The binder covers a mostly helical face of a bacterial acyl carrier protein, where exposed hydrophobic side chains lie among acidic ones.

Target: MDRNGLRRELLELLYQDTGQRYEHLEDCVTLREGLGLDSVDLVSLVMQIESRYQIRLDSKELQSVEKVGDLLDLLERKVVASPAARAA

Starting binder, a nanobody: QVQLVESGGRLVQTGGSLRLSCAASGDTFSIIILGWFRQAPGKEREFVAAIQSSDGDAYYADSVAGRFTISRDNAKNTVALQMNSLKPEDTAIYYCAAKRYSPGPKGSTYWGQGTQVTVSS

Residues are numbered sequentially along each chain, not by an antibody scheme. All structures and binding effects here are computed, not measured, and may be mistaken. Each round edits the incumbent, the best design so far.

Q: With Q52I in CDR2, does the binder become less sticky toward the target?

A: Yes, far less sticky, the prediction says. The binder's Q52 rests against target M47, while the isoleucine variant has no reliable pose. Even beside methionine, a branched hydrophobe seems a poor substitute for this flexible, polar side chain. The start remains the incumbent.

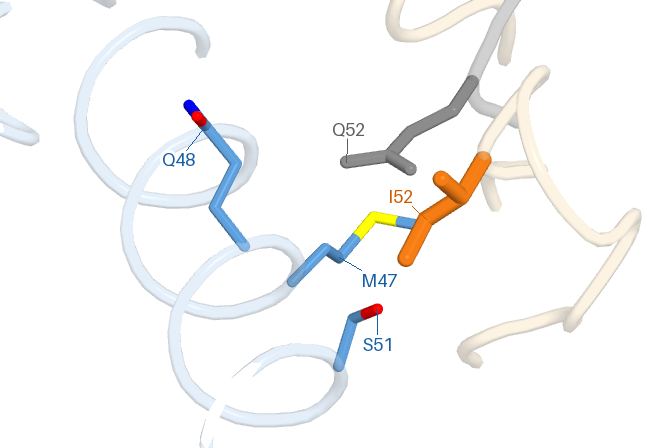
Q52I near target M47, Q48 and S51, with the old side chain gray, the new one orange and target residues blue. Each close-up shows one of several predicted models, with close polar atoms joined by dashes; the text counts only contacts that most of the models share.

Q: Does A58T in CDR2 strengthen or weaken the complex?

A: It is predicted to strengthen it. Alanine grazes target M47, and threonine grazes R56 too, which hardly explains the gain. A58T is carried forward.

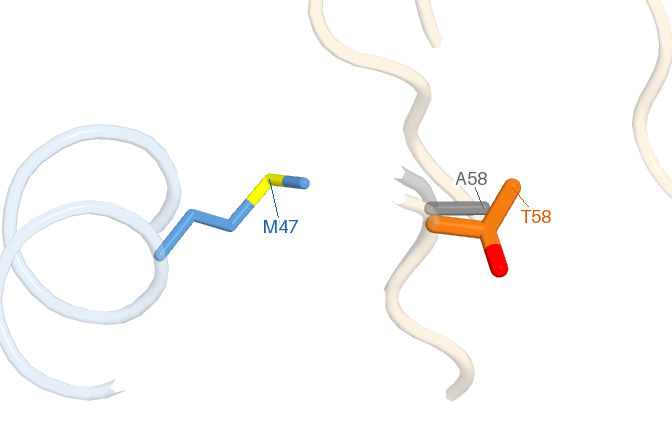
A58T beside target M47.

Q: How would binding shift if the binder took on K106R in CDR3?

A: It is not expected to shift. Both side chains are positive, and neither keeps a lasting contact with the target. The incumbent stays.

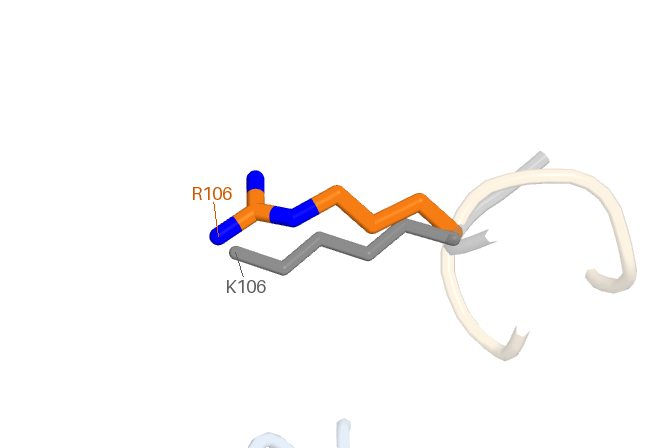
K106R, with no target residue close enough to draw.

Q: Is I33L/Y59K/K99G expected to enhance or reduce affinity?

A: Expected to reduce it. In CDR1, L33 adds target V43 to its contact with S44. In CDR2, K59 gains a salt bridge to target E50 but no longer packs against L57. In CDR3, glycine gives up K99's salt bridge to target D41 and most of its packing. These losses may outweigh the gains, though no edit is isolated. All are dropped.

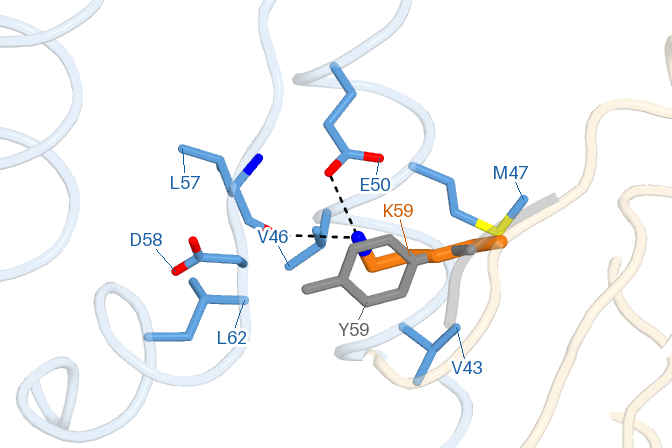
Y59K among target V46, M47, E50 and L57.

Q: Could you say whether I33L/D57T/G104Q is favourable for binding?

A: Neutral, as modelled. L33 reaches target M47, which CDR2 position 57 only brushes before and after. In CDR3, Q104 loses glycine's backbone hydrogen bond to target Q20 and skims T18 and G19. Small effects may cancel, and the incumbent stands.

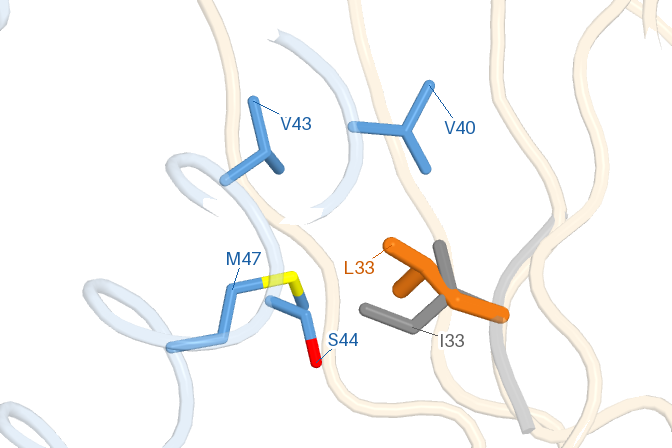
I33L near target V43, S44 and M47.

Q: Any binding penalty from K99Y?

A: Yes, a large predicted penalty. The binder's lysine lies along target D17, V40 and S44 and pairs with D41. With tyrosine, no dependable pose emerges. A bulky, uncharged ring probably suits this acidic spot badly, so K99 stays.

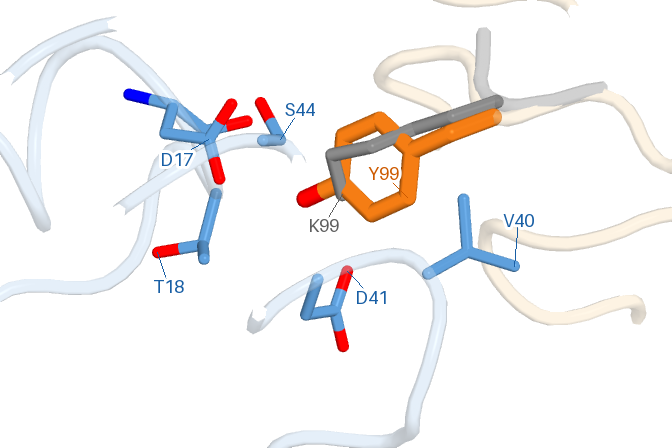
K99Y laid onto the earlier pose, near target D17, V40 and D41.

Q: With I51F/T109V, does the binder become less sticky?

A: Yes, less sticky in the model. In CDR2, F51 loses a faint touch on target M47. In CDR3, V109 still sits against target D38 and V40 but lacks the hydroxyl that hydrogen-bonds to D38. That loss is a plausible cause, though the phenylalanine may also matter. Neither is kept.

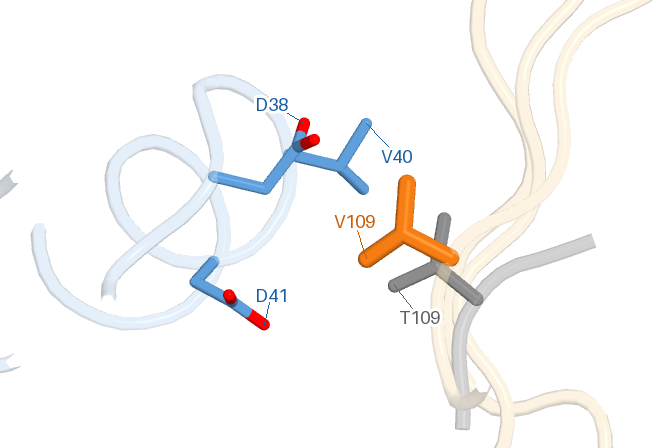
T109V beside target D38, V40 and D41.

Q: Does I33L alone strengthen or weaken the complex?

A: Neither, by prediction. Leucine keeps the contact with target S44 and adds M47, but an extra contact need not bring a gain. The incumbent is unchanged.

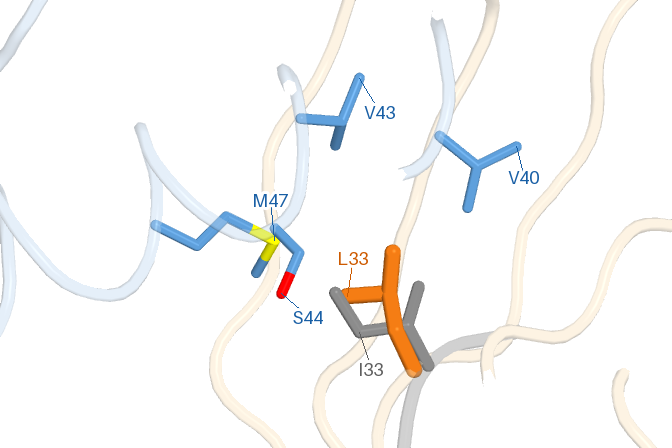
I33L facing target S44 and M47.

Q: How would binding shift with I32K/Y101R/G107T?

A: It is expected to strengthen. In CDR1, I32 only grazes target D17 and S44, whereas K32 forms a salt bridge with D17 and hydrogen-bonds to its backbone. R101 and T107, in CDR3, make no lasting contact. Elsewhere, binder D57 settles against target M47, while K99 stops packing against D17 and S44. The new charge pair is the likeliest explanation, but it is not tested alone. All three edits join the incumbent.

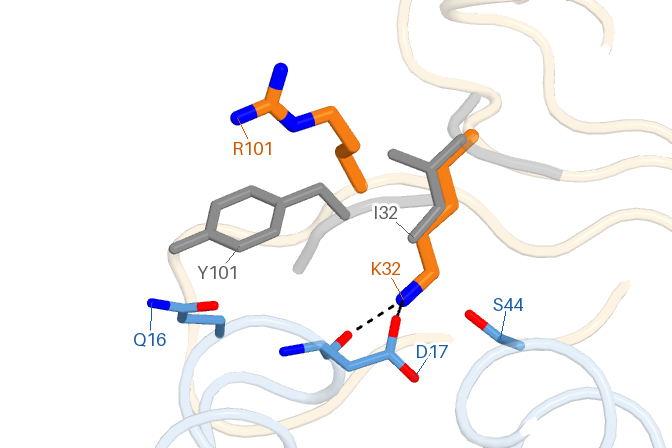
I32K and Y101R near target Q16, D17 and S44.

Q: Is Q52K/K99R/T109Y expected to enhance or reduce affinity?

A: Expected to reduce it sharply. The edits replace Q52 on target M47, K99 bridging D38 and D41, and T109 bonded to D38, and no convincing pose results. Arginine preserves the positive charge, but its own effect cannot be separated out. The incumbent holds.

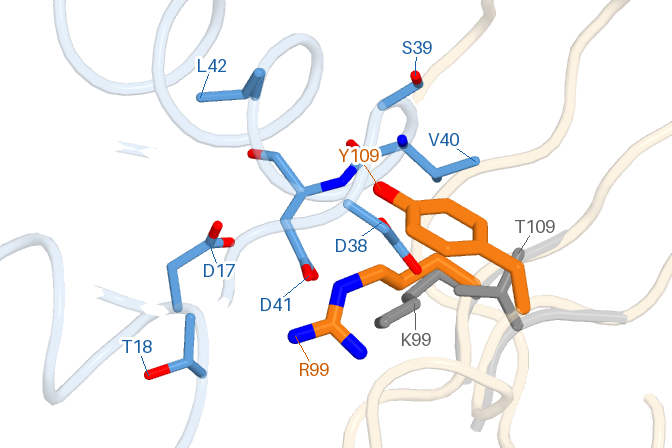
K99R and T109Y laid onto the earlier pose, near target D38, V40 and D41.

Q: Is G104Q/P105T a favourable change?

A: It is predicted to be neither favourable nor harmful. Binder position 104 has no stable contact either way, and T105 skims target T18 as well as the Q20 that proline brushes. This bit of CDR3 seems peripheral, and neither edit is adopted.

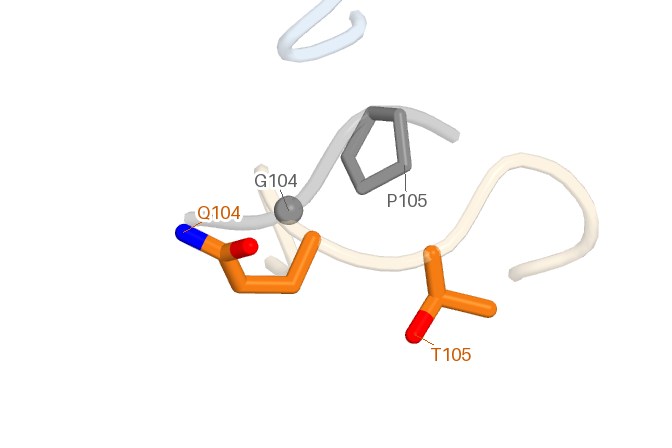
G104Q and P105T, with the old binder laid onto the new pose and no target residue close enough to draw.

Q: Any binding penalty from Q52E/K99I/P105L?

A: Yes, a heavy computed penalty. Q52's contact with target M47, K99's salt bridges and P105's light touch on Q20 give way to no trustworthy pose. Adding a negative charge and removing a positive one probably suits an acidic target poorly. The edits are discarded.

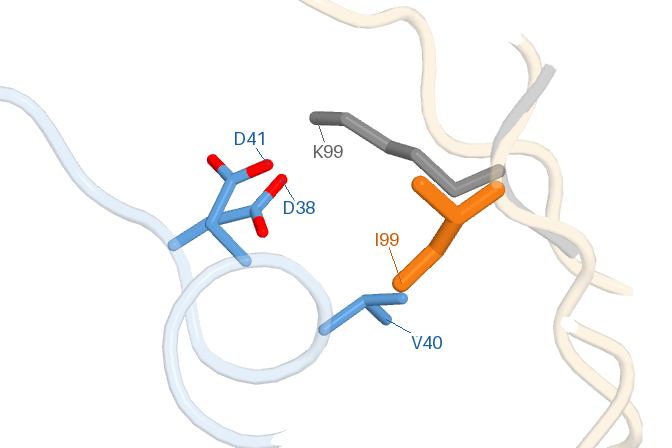
K99I laid onto the earlier pose, near target D38, V40 and D41.

Q: With I33L/P105G, does the binder become less sticky?

A: No, it is predicted to become stickier. L33 again adds target M47, and G105 lightly touches T18 and G19. Binder Q52 gains a hydrogen bond to target Q48, and K99 gains packing and a salt bridge with D17, while K32 loses its bond to that residue's backbone. Since I33L alone was neutral in an earlier incumbent, glycine may help by letting CDR3 relax, or the edits may cooperate. Both are carried forward.

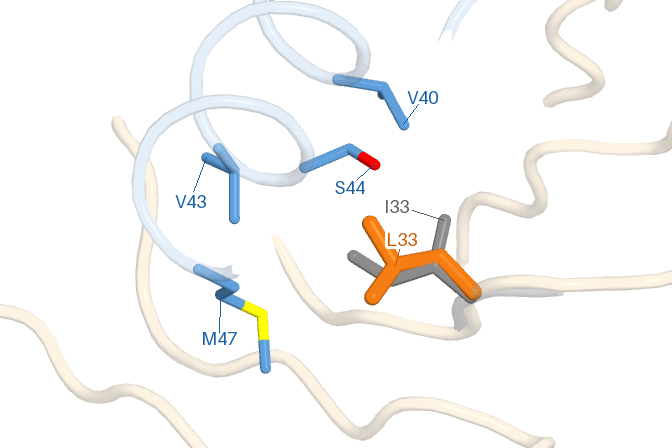
I33L alongside target V43, S44 and M47.

Q: Does Y59N/G105Q strengthen or weaken the complex?

A: The model says it weakens it. The binder's Y59 spans target V46, M47, E50 and L57 and bonds to the backbone of L57 and S59. Asparagine manages only M47 and a hydrogen bond to E50, and binder D62 also loses contacts with target S59 and K60. Q105 touches as lightly as glycine. The missing ring is the likelier cause, and the incumbent stays.

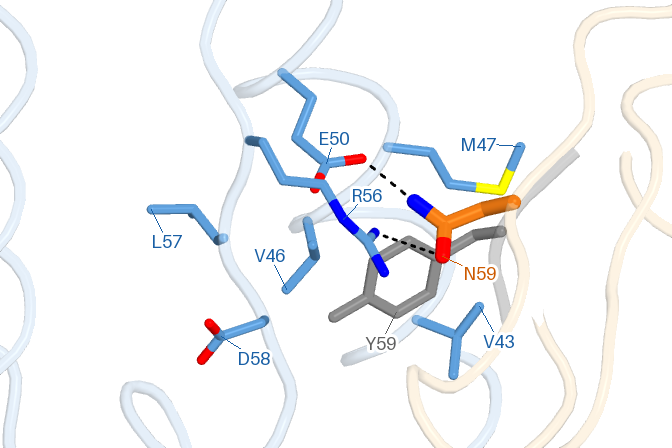
Y59N near target V46, M47, E50 and L57.

Q: How would binding shift with Q52F/T107S?

A: It is expected to weaken. F52 lies against target S44, M47 and Q48 but cannot make glutamine's hydrogen bond to Q48, and binder D57 comes off M47. S107 preserves threonine's packing and backbone bond with target T18, so suspicion falls on F52. Neither edit is retained.

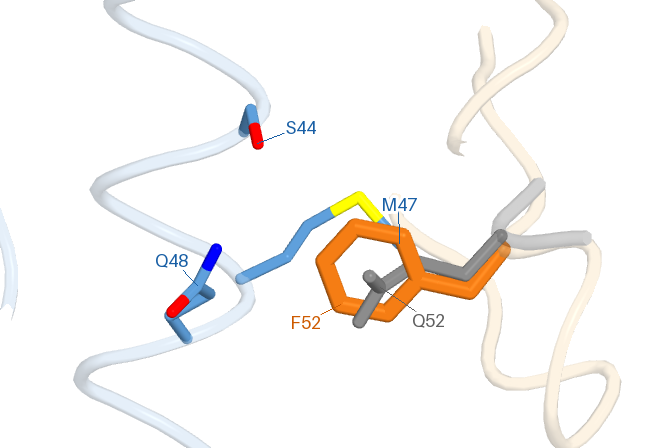
Q52F against target S44, M47 and Q48.

Q: Is D57W/G105M expected to enhance or reduce affinity?

A: Expected to reduce it. W57 spreads from target M47 to E50, S51, Q54 and R56, hydrogen-bonding to E50, while M105 stays marginal. Despite some new contacts elsewhere, binder Q52 trades target M47 and Q48 for S51, and Y59 loses its bond to the L57 backbone. The large ring may displace useful neighbours. The incumbent stands.

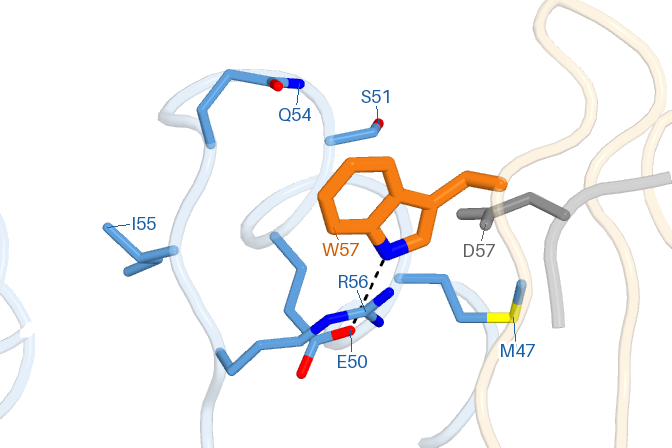
D57W near target M47, E50, S51, Q54 and R56.

The best design overall carries I32K/I33L/A58T/Y101R/P105G/G107T. It has a confidently modelled interface and is predicted to bind far better than the start.

Final binder: QVQLVESGGRLVQTGGSLRLSCAASGDTFSIKLLGWFRQAPGKEREFVAAIQSSDGDTYYADSVAGRFTISRDNAKNTVALQMNSLKPEDTAIYYCAAKRRSPGGKTSTYWGQGTQVTVSS

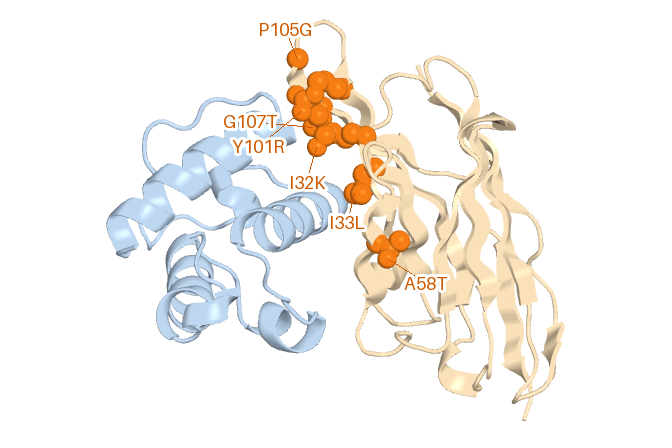
The final complex, with the target pale blue, the binder pale orange and side chains that differ from the start as orange spheres.

The predictions favour a binder that covers the target's hydrophobic patch and answers the charges around it. Framework F37, F47 and W111, never varied here, cover target V40 and V43. Leucine at binder position 33 reaches target M47, and tyrosine at 59 lies across V46, M47, E50 and L57. Framework D62, also untested, hydrogen-bonds to target S59 and K60.

On the acidic side, the model favours lysines at binder positions 32 and 99, facing target D17 and D41, and threonine's hydroxyl at 109 for D38. Position 52 does best as glutamine, which both rests on target M47 and bonds to Q48. Threonine at 58 and glycine at 105 belong to improved designs despite making little contact.

The predictions argue against replacing binder Q52 or K99, since every variant that did so fared worse. On evidence from combined edits only, they also discourage losing the ring at 59 or the threonine at 109, and adding bulk at 57.